Designing an antibody against a bacterial Mrr-like domain

The binder, an antibody Fv, covered a mostly helical face of a bacterial restriction system protein containing an Mrr-like N-terminal domain. On this surface, aromatic and aliphatic side chains lay among several arginines.

Target sequence: MIKREELQDWVIAALKESGGSASIAEVARHIWINHENDLLASGELFFTWQYDMRWACTRLRERNIVQAAAESKRGIWTLSRL

Starting Fv: VH: QVQLVQSGAEVKKPGASVKVSCKASGYTFTRYLMHWVRQAPGQGLEWMGYIYPETGLTKYNEKFKGKATMTSDTSASTAYMELSSLRSDDTAVYYCARNDLYIWIPDYWGQGTTVTVSS VL: DIVMTQSPSTLSASVGDRVTITCKASQSLYGVYAWYQQKPGKAPKLLISDTLELLSGVPSRFSGSGSGTEFTLTISSLQPDDFATYFCQQLSPGIVTFGQGTKLEIK

Predicted structure:
Amino acid sequence: MIKREELQDWVIAALKESGGSASIAEVARHIWINHENDLLASGELFFTWQYDMRWACTRLRERNIVQAAAESKRGIWTLSRL
Amino acid sequence: QVQLVQSGAEVKKPGASVKVSCKASGYTFTRYLMHWVRQAPGQGLEWMGYIYPETGLTKYNEKFKGKATMTSDTSASTAYMELSSLRSDDTAVYYCARNDLYIWIPDYWGQGTTVTVSS
Amino acid sequence: DIVMTQSPSTLSASVGDRVTITCKASQSLYGVYAWYQQKPGKAPKLLISDTLELLSGVPSRFSGSGSGTEFTLTISSLQPDDFATYFCQQLSPGIVTFGQGTKLEIK
């Protein structure tokens, strides 16, 4: 069963494929296009994944993988330099 | 051009049922969520739930479980919401609204269907 | 369990004024916010969301801000067409919650 924790990896993949930075809508589109079947089969995550995607970004910011909100343009998620 | 056209006004007695329709055009009906939202006279908006027409999956506001039934007919690009055991406090305007799967915010709304429940 | 509280419930203002409407959630960590305009007898119209700064066709005098539990809608110079009722919206896990509305009236 796919769980909300998978969204951290999916957000990272979306940002990498977008050159390190993307809007929230662009990340959401990437996740849906690449993981539609997993989301449809997930039961609860199908109804919650947009909320959980934003949760995942917060977790990635806590891990310094995504730039802090204060360092980013509103509505844009950016991978930290690594 | 995205358009949601709802069925006409209904006048019902307490205890009856009503089925409101919402016909979609201008987009791929099965690829968007369809919300139902009610607005009692002089009141705010109250989310009732949604359906994903591609699969028939539904999510209901707990307040309306057992009261509302949401279905769709994908061949007609039409969503339906049926209310059972109507009471006078079900008098409201009922809206359908489309939700983009990417953004998850209702962006296009039907014109509303007024349901009046009176004895 | 999330309650959305808008303030003020009614706001009287004149053309040209700057107005601010506030929406506060009782709990919100990762939700999406949006603002809608509704005129009498009409369906709500989406103005602003956190994934879109400003929708196409929405005048630039409208702006939104906020995070966590507090969100604002600002109209920088009020026009006659802006007198309406405004609703905020929050997305919680699997559910949608609206604020109770703010009626913006001409002074």

Nothing was tested at the bench, so all structures and effects on binding were model predictions. Numbering ran sequentially along each chain. Residues marked heavy or light belonged to the binder, and all others to the target. Each candidate was made from the reference, the best design up to that point, and compared with it.

1. The first candidate combined heavy Y52F, T55F and Y102R, and the predicted effect was strongly negative. Heavy Tyr102 had rested against target Arg29 and Trp32, with a backbone hydrogen bond to Gln50. Arginine kept only the Arg29 contact, where the like charges probably repelled. Heavy Phe52 held Phe46 but lost Leu40, which heavy position 55 still touched.

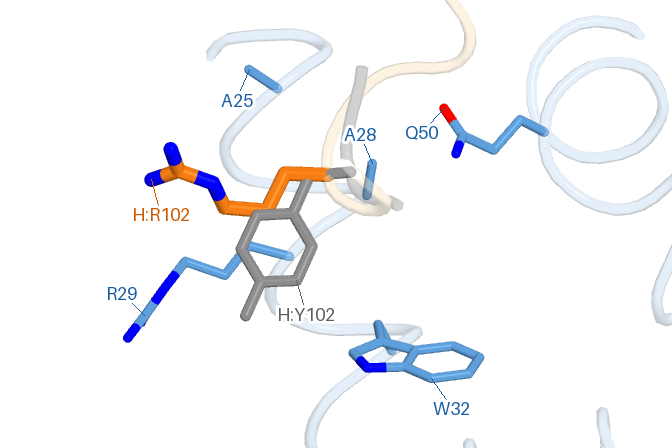
Heavy Y102R, with the old side chain gray and the new one orange, beside target Arg29, Trp32 and Gln50 in blue. Throughout, dashed lines are the polar contacts of just the one model drawn; the text counts only contacts that most of the models share.

2. Heavy Y52R with light Y33F and E53T had a negative predicted effect. Heavy Arg52 added contact with Trp32 and a salt bridge to Glu36. However, light Phe33 lacked the hydroxyl for bonding to Arg74, and heavy Leu101 lost its backbone bond to Gln50. These losses may have outweighed the gains.

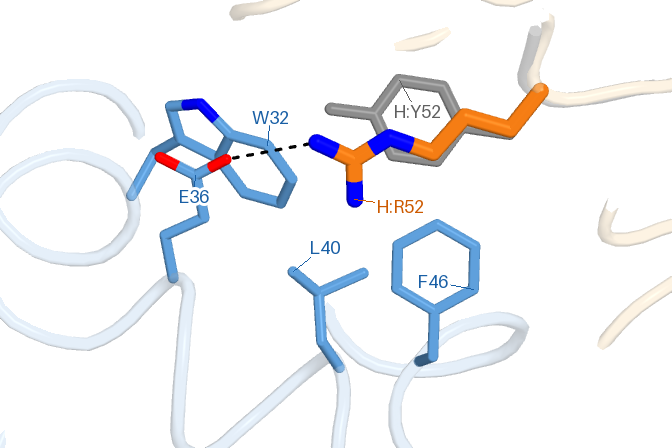
Heavy Y52R among target Trp32, Glu36, Leu40 and Phe46.

3. For heavy L101I and Y102I with light V32T, the predicted effect was positive, and this candidate became the reference. Both isoleucines preserved the earlier contacts, including backbone bonds to Gln50, while heavy Ile101 also reached Phe46 and heavy Ile102 reached Ala28. Compact, branched side chains apparently suited the patch around Trp32. Light Thr32, shaped like valine but bearing a hydroxyl, formed a hydrogen bond to Arg54, so the credit could not be assigned to one edit.

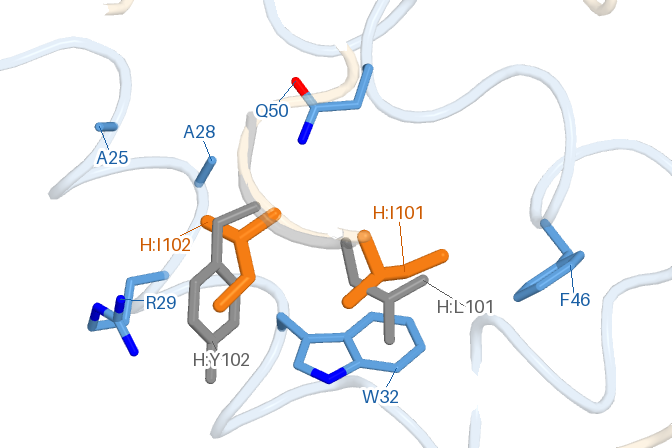
Heavy L101I and Y102I with target Ala28, Arg29, Trp32, Phe46 and Gln50.

4. Heavy I103N with light T32Q and L52D gave a negative predicted effect. Light Gln32 still touched Arg54, but without threonine's hydrogen bond. Light Asp52 formed a salt bridge to Arg74 while light Tyr33 lost its bond there, and heavy Leu57 and Ile101 both left Phe46. The new charge pair seemed insufficient compensation.

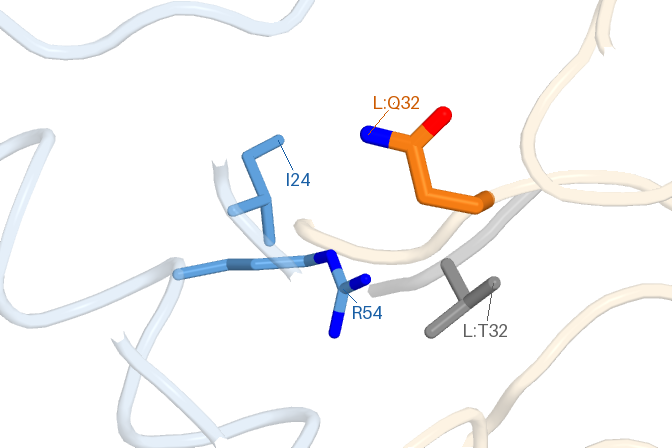
Light T32Q near target Ile24 and Arg54.

5. With heavy L57M and I102D and light D50N, the predicted effect was strongly negative. No reliable complex emerged, so only the old contacts offered clues. The edits put a charge where heavy Ile102 had met Ala28 and Trp32, and neutralized light Asp50, the salt-bridge partner of Arg54. Either could have been costly.

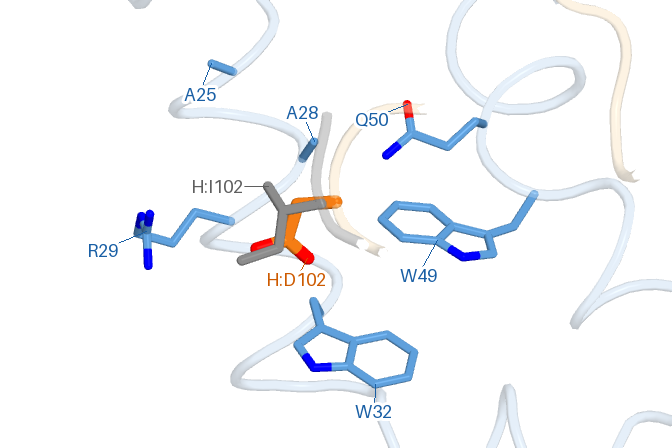
Heavy I102D, overlaid on the reference pose, near target Ala28, Arg29 and Trp32.

6. The predicted effect of heavy Y52R with light T51M was negative. Methionine simply retained the contact with Ile24. Heavy Arg52 paired with Glu36, but heavy Arg31 lost its own bridge to that residue, and heavy Ile101 lost its Phe46 contact and Gln50 bond. Both candidates with this arginine had lost that bond, suggesting that it disturbed the neighboring loop.

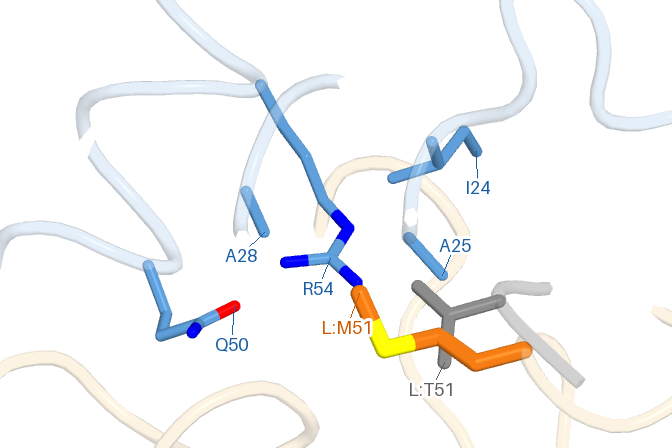
Light T51M beside target Ile24, Ala25 and Arg54.

7. Heavy R31K and W104N with light L52G had an essentially neutral predicted effect, and the reference stayed. Heavy Asn104 touched Gln50 as tryptophan had, so the large ring appeared dispensable. Heavy Lys31 dropped the Glu36 salt bridge and heavy Ile102 its backbone bond to Gln50, with no evident net cost.

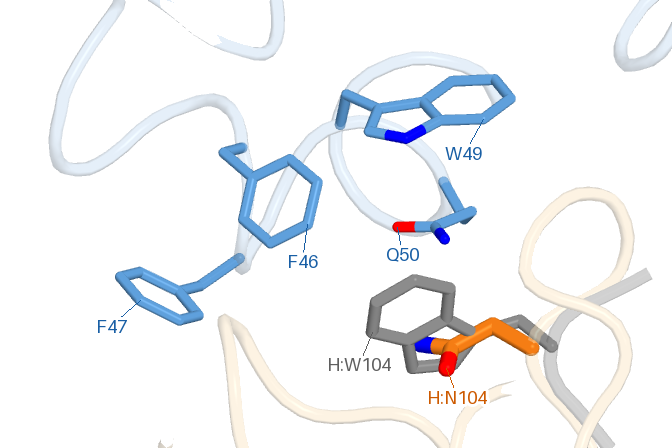
Heavy W104N with target Phe46, Phe47, Trp49 and Gln50.

8. Pairing heavy W104N with light P93R produced a positive predicted effect, and both edits entered the reference. Light Pro93 had touched only Tyr51, whereas arginine also reached Thr48 and formed a salt bridge with Asp52, despite nearby target Arg4. Light Ser92 gained contact with Tyr51 and light Gly94 a backbone-to-backbone hydrogen bond with Phe47, although light Thr51 left Ile24. Since heavy Asn104 merely kept its Gln50 contact, the light loop was the likelier source of the gain.

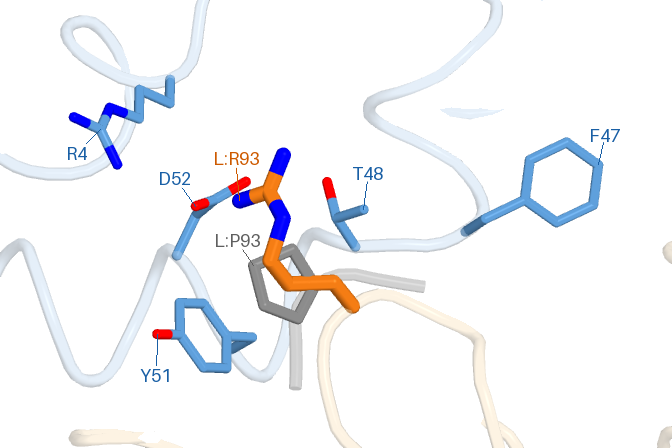
Light P93R among target Arg4, Thr48, Tyr51 and Asp52.

9. Heavy I101Y with light S92K and G94M had a strongly negative predicted effect. The binder could not be placed with confidence. All three edits enlarged residues already against the target: heavy Ile101 at Trp32 and Trp49, light Ser92 at Tyr51, and light Gly94 at Phe47. Crowding was a plausible cause.

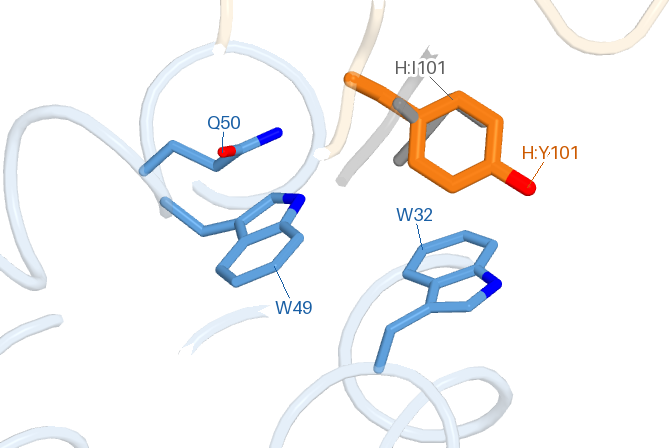
Heavy I101Y beside target Trp32, Trp49 and Gln50.

10. For heavy I102E with light G31F, the predicted effect was strongly negative, and the binding geometry was uncertain. Glutamate might have paired with Arg29, but it replaced a nonpolar side chain that also covered Ala28 and Trp32. Phenylalanine may have lacked room where light Gly31 had skimmed Tyr51 and Arg54.

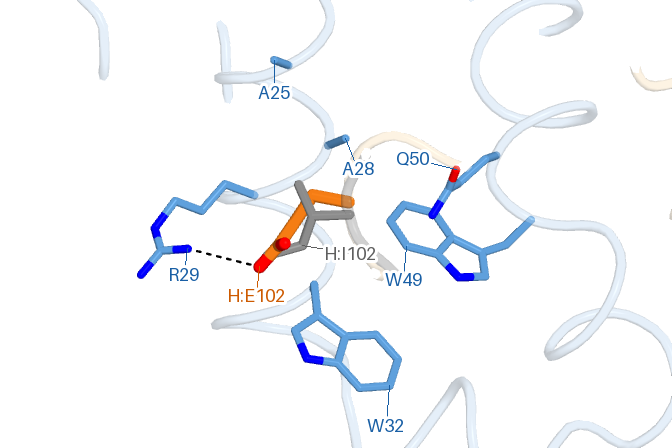
Heavy I102E near target Ala28, Arg29 and Trp32.

11. Heavy I101R together with light E53A and R93L gave a strongly negative predicted effect, with no dependable structure. Likely liabilities were a charge beside Trp32 and Trp49 and removal of the arginine that had paired with Asp52. Light Glu53 had no lasting contact to lose.

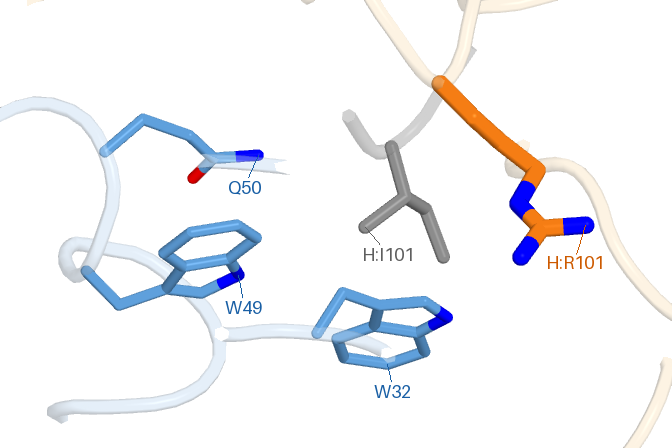
Heavy I101R, overlaid on the reference pose, with target Trp32, Trp49 and Gln50.

12. The predicted effect of heavy L33D and I102L was strongly negative, and the complex was again poorly defined. Heavy Leu33 had only grazed Phe46, but aspartate may have been poorly tolerated near that ring. Alternatively, leucine's different branching may have spoiled the fit against Ala28, Arg29 and Trp32.

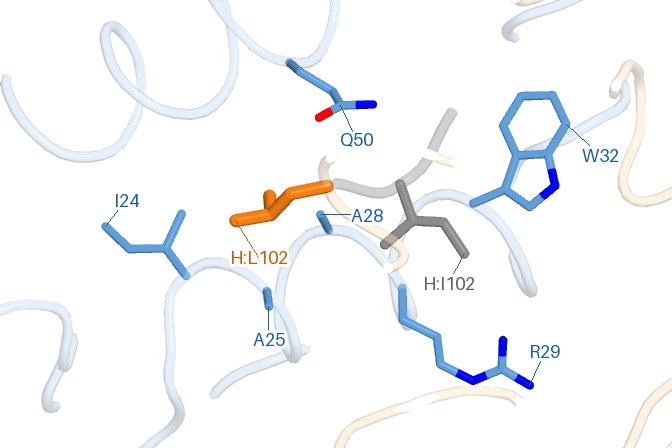
Heavy I102L with target Ala28, Arg29 and Trp32.

13. Light Y30D, T51D and S92A together had a negative predicted effect. Light Tyr30 had lain across Tyr51, Arg54, Trp55 and Thr58, a broad surface that aspartate hardly reached, which probably explained much of the loss. Light Asp51 and Ala92 made only glancing contacts, and light Arg93 left Thr48.

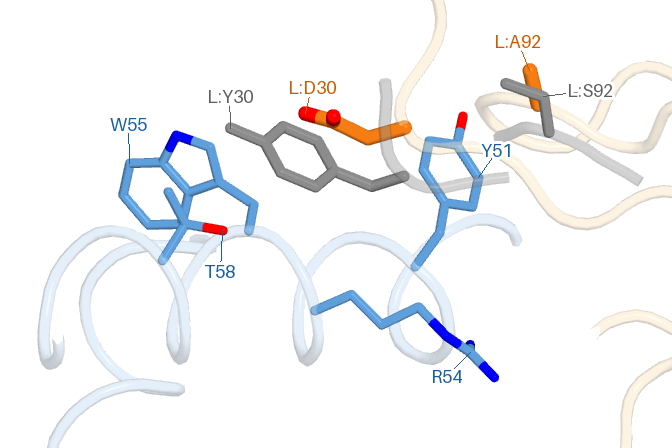
Light Y30D and S92A beside target Tyr51, Arg54, Trp55 and Thr58.

14. Heavy K59V with light T51Y and G94N left the prediction about unchanged, and the edits were not kept. Heavy Val59 still met Phe47, while light Tyr51 contacted Ile24 and Ala25 and bonded to Arg54. Light Asn94 touched Phe47 and Thr48 but gave up glycine's backbone bond, and light Ser92 left target Tyr51. Gains and losses may have cancelled.

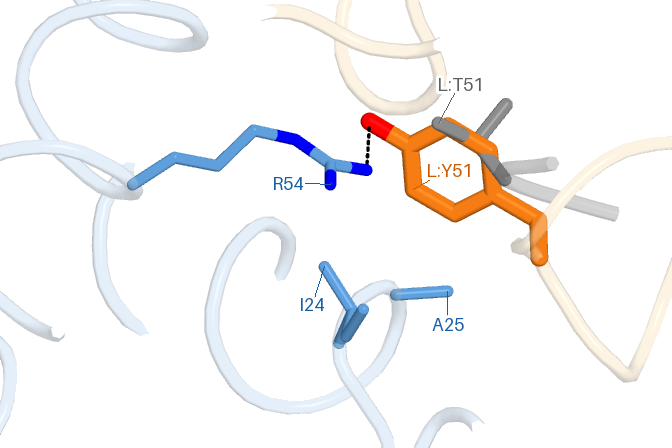
Light T51Y near target Ile24, Ala25 and Arg54.

15. With heavy L33I and T58D, the predicted effect was negative. Heavy position 33 lost a faint contact with Phe46, and heavy position 58 stayed at the fringe of Phe47. These small changes did not explain the result.

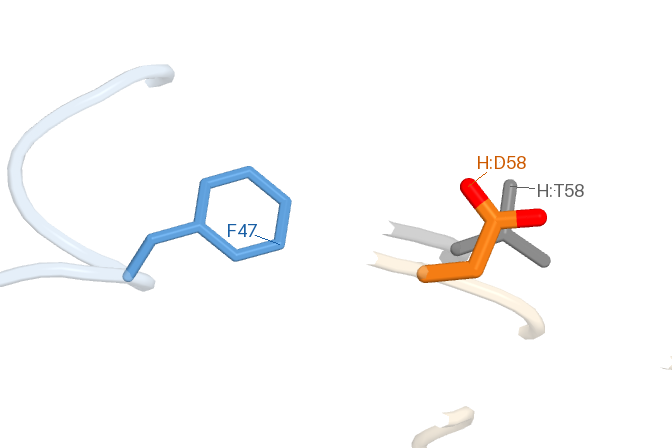
Heavy T58D beside target Phe47.

16. Light Y30D and T51D gave a strongly negative predicted effect. Of the former tyrosine's partners, light Asp30 kept only Tyr51, while light Arg93 lost Thr48 and light Gly94 its bond to Phe47. Candidate 13 differed only by also carrying light S92A, so alanine seemed to have softened the damage there.

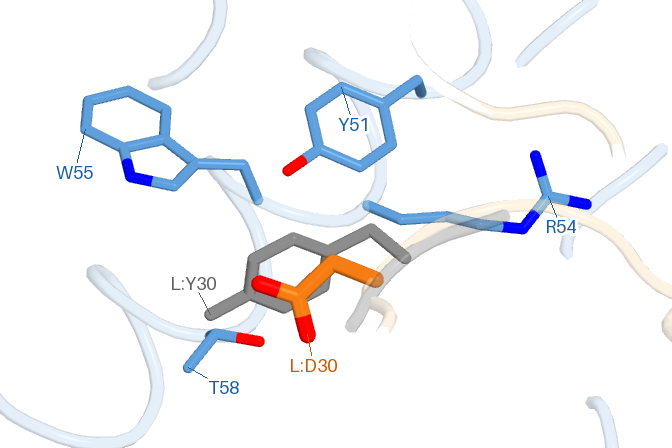
Light Y30D with target Tyr51, Arg54, Trp55 and Thr58.

17. Heavy L33G with light L52G and S92A had a positive predicted effect, making this candidate the reference. Light Ala92 lay against Tyr51 as serine had, and neither glycine made a persistent contact. A methyl group may have suited the ring better than a hydroxyl, consistent with candidates 13 and 16, but the contacts left the gain unexplained.

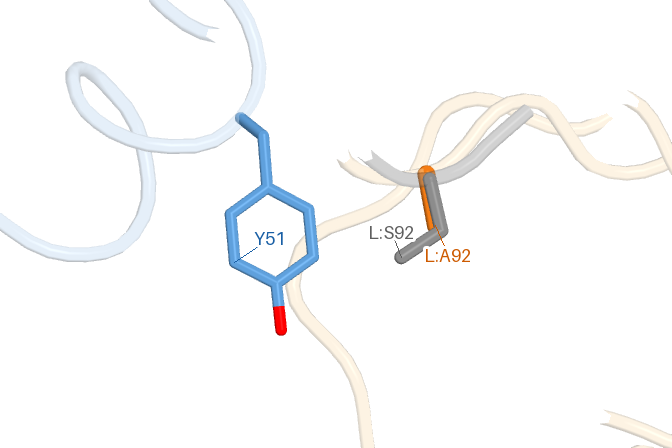
Light S92A beside target Tyr51.

Candidate 17 was the best design overall, with a strongly positive predicted effect relative to the start. It carried heavy L33G, L101I, Y102I and W104N, and light V32T, L52G, S92A and P93R.

Its sequence: VH: QVQLVQSGAEVKKPGASVKVSCKASGYTFTRYGMHWVRQAPGQGLEWMGYIYPETGLTKYNEKFKGKATMTSDTSASTAYMELSSLRSDDTAVYYCARNDIIINIPDYWGQGTTVTVSS VL: DIVMTQSPSTLSASVGDRVTITCKASQSLYGTYAWYQQKPGKAPKLLISDTGELLSGVPSRFSGSGSGTEFTLTISSLQPDDFATYFCQQLARGIVTFGQGTKLEIK

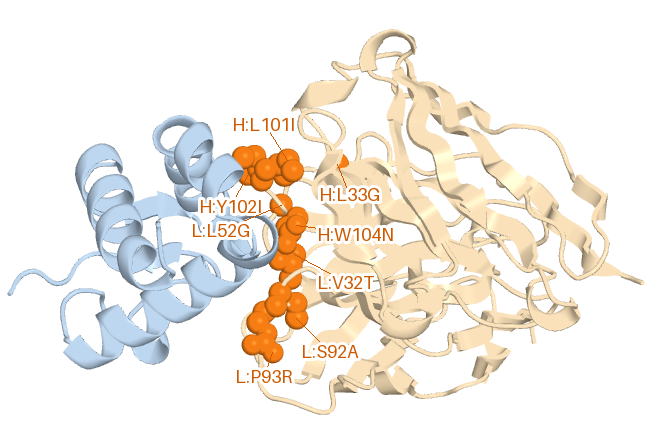
The final complex, with the target pale blue, the binder pale orange and the side chains changed from the start as orange spheres.

On the heavy side, the predictions favored nonpolar cover for the target's aromatic residues. Heavy Ile101 and Ile102 met Trp32, while heavy Tyr50, Tyr52, Leu57 and Lys59 covered the patch of Leu40, Phe46 and Phe47. Target Gln50 formed hydrogen bonds with heavy Asn104 and the backbone of heavy Ile101.

On the light side, they favored the broad ring of light Tyr30 across the helix from Tyr51 to Thr58, and the acid of light Asp50 and backbone of light Gly31 against Arg54. Small light Ala92 and long light Arg93 met Tyr51, and light Gly94 bonded to the backbone of Phe47.

They disfavored candidates with a charge at heavy 101 or 102, arginine at heavy 52, aspartate at light 30, or bulky residues at light 31 or 92, although these edits always came with others. A new salt bridge did not improve the prediction when existing hydrogen bonds were lost alongside it.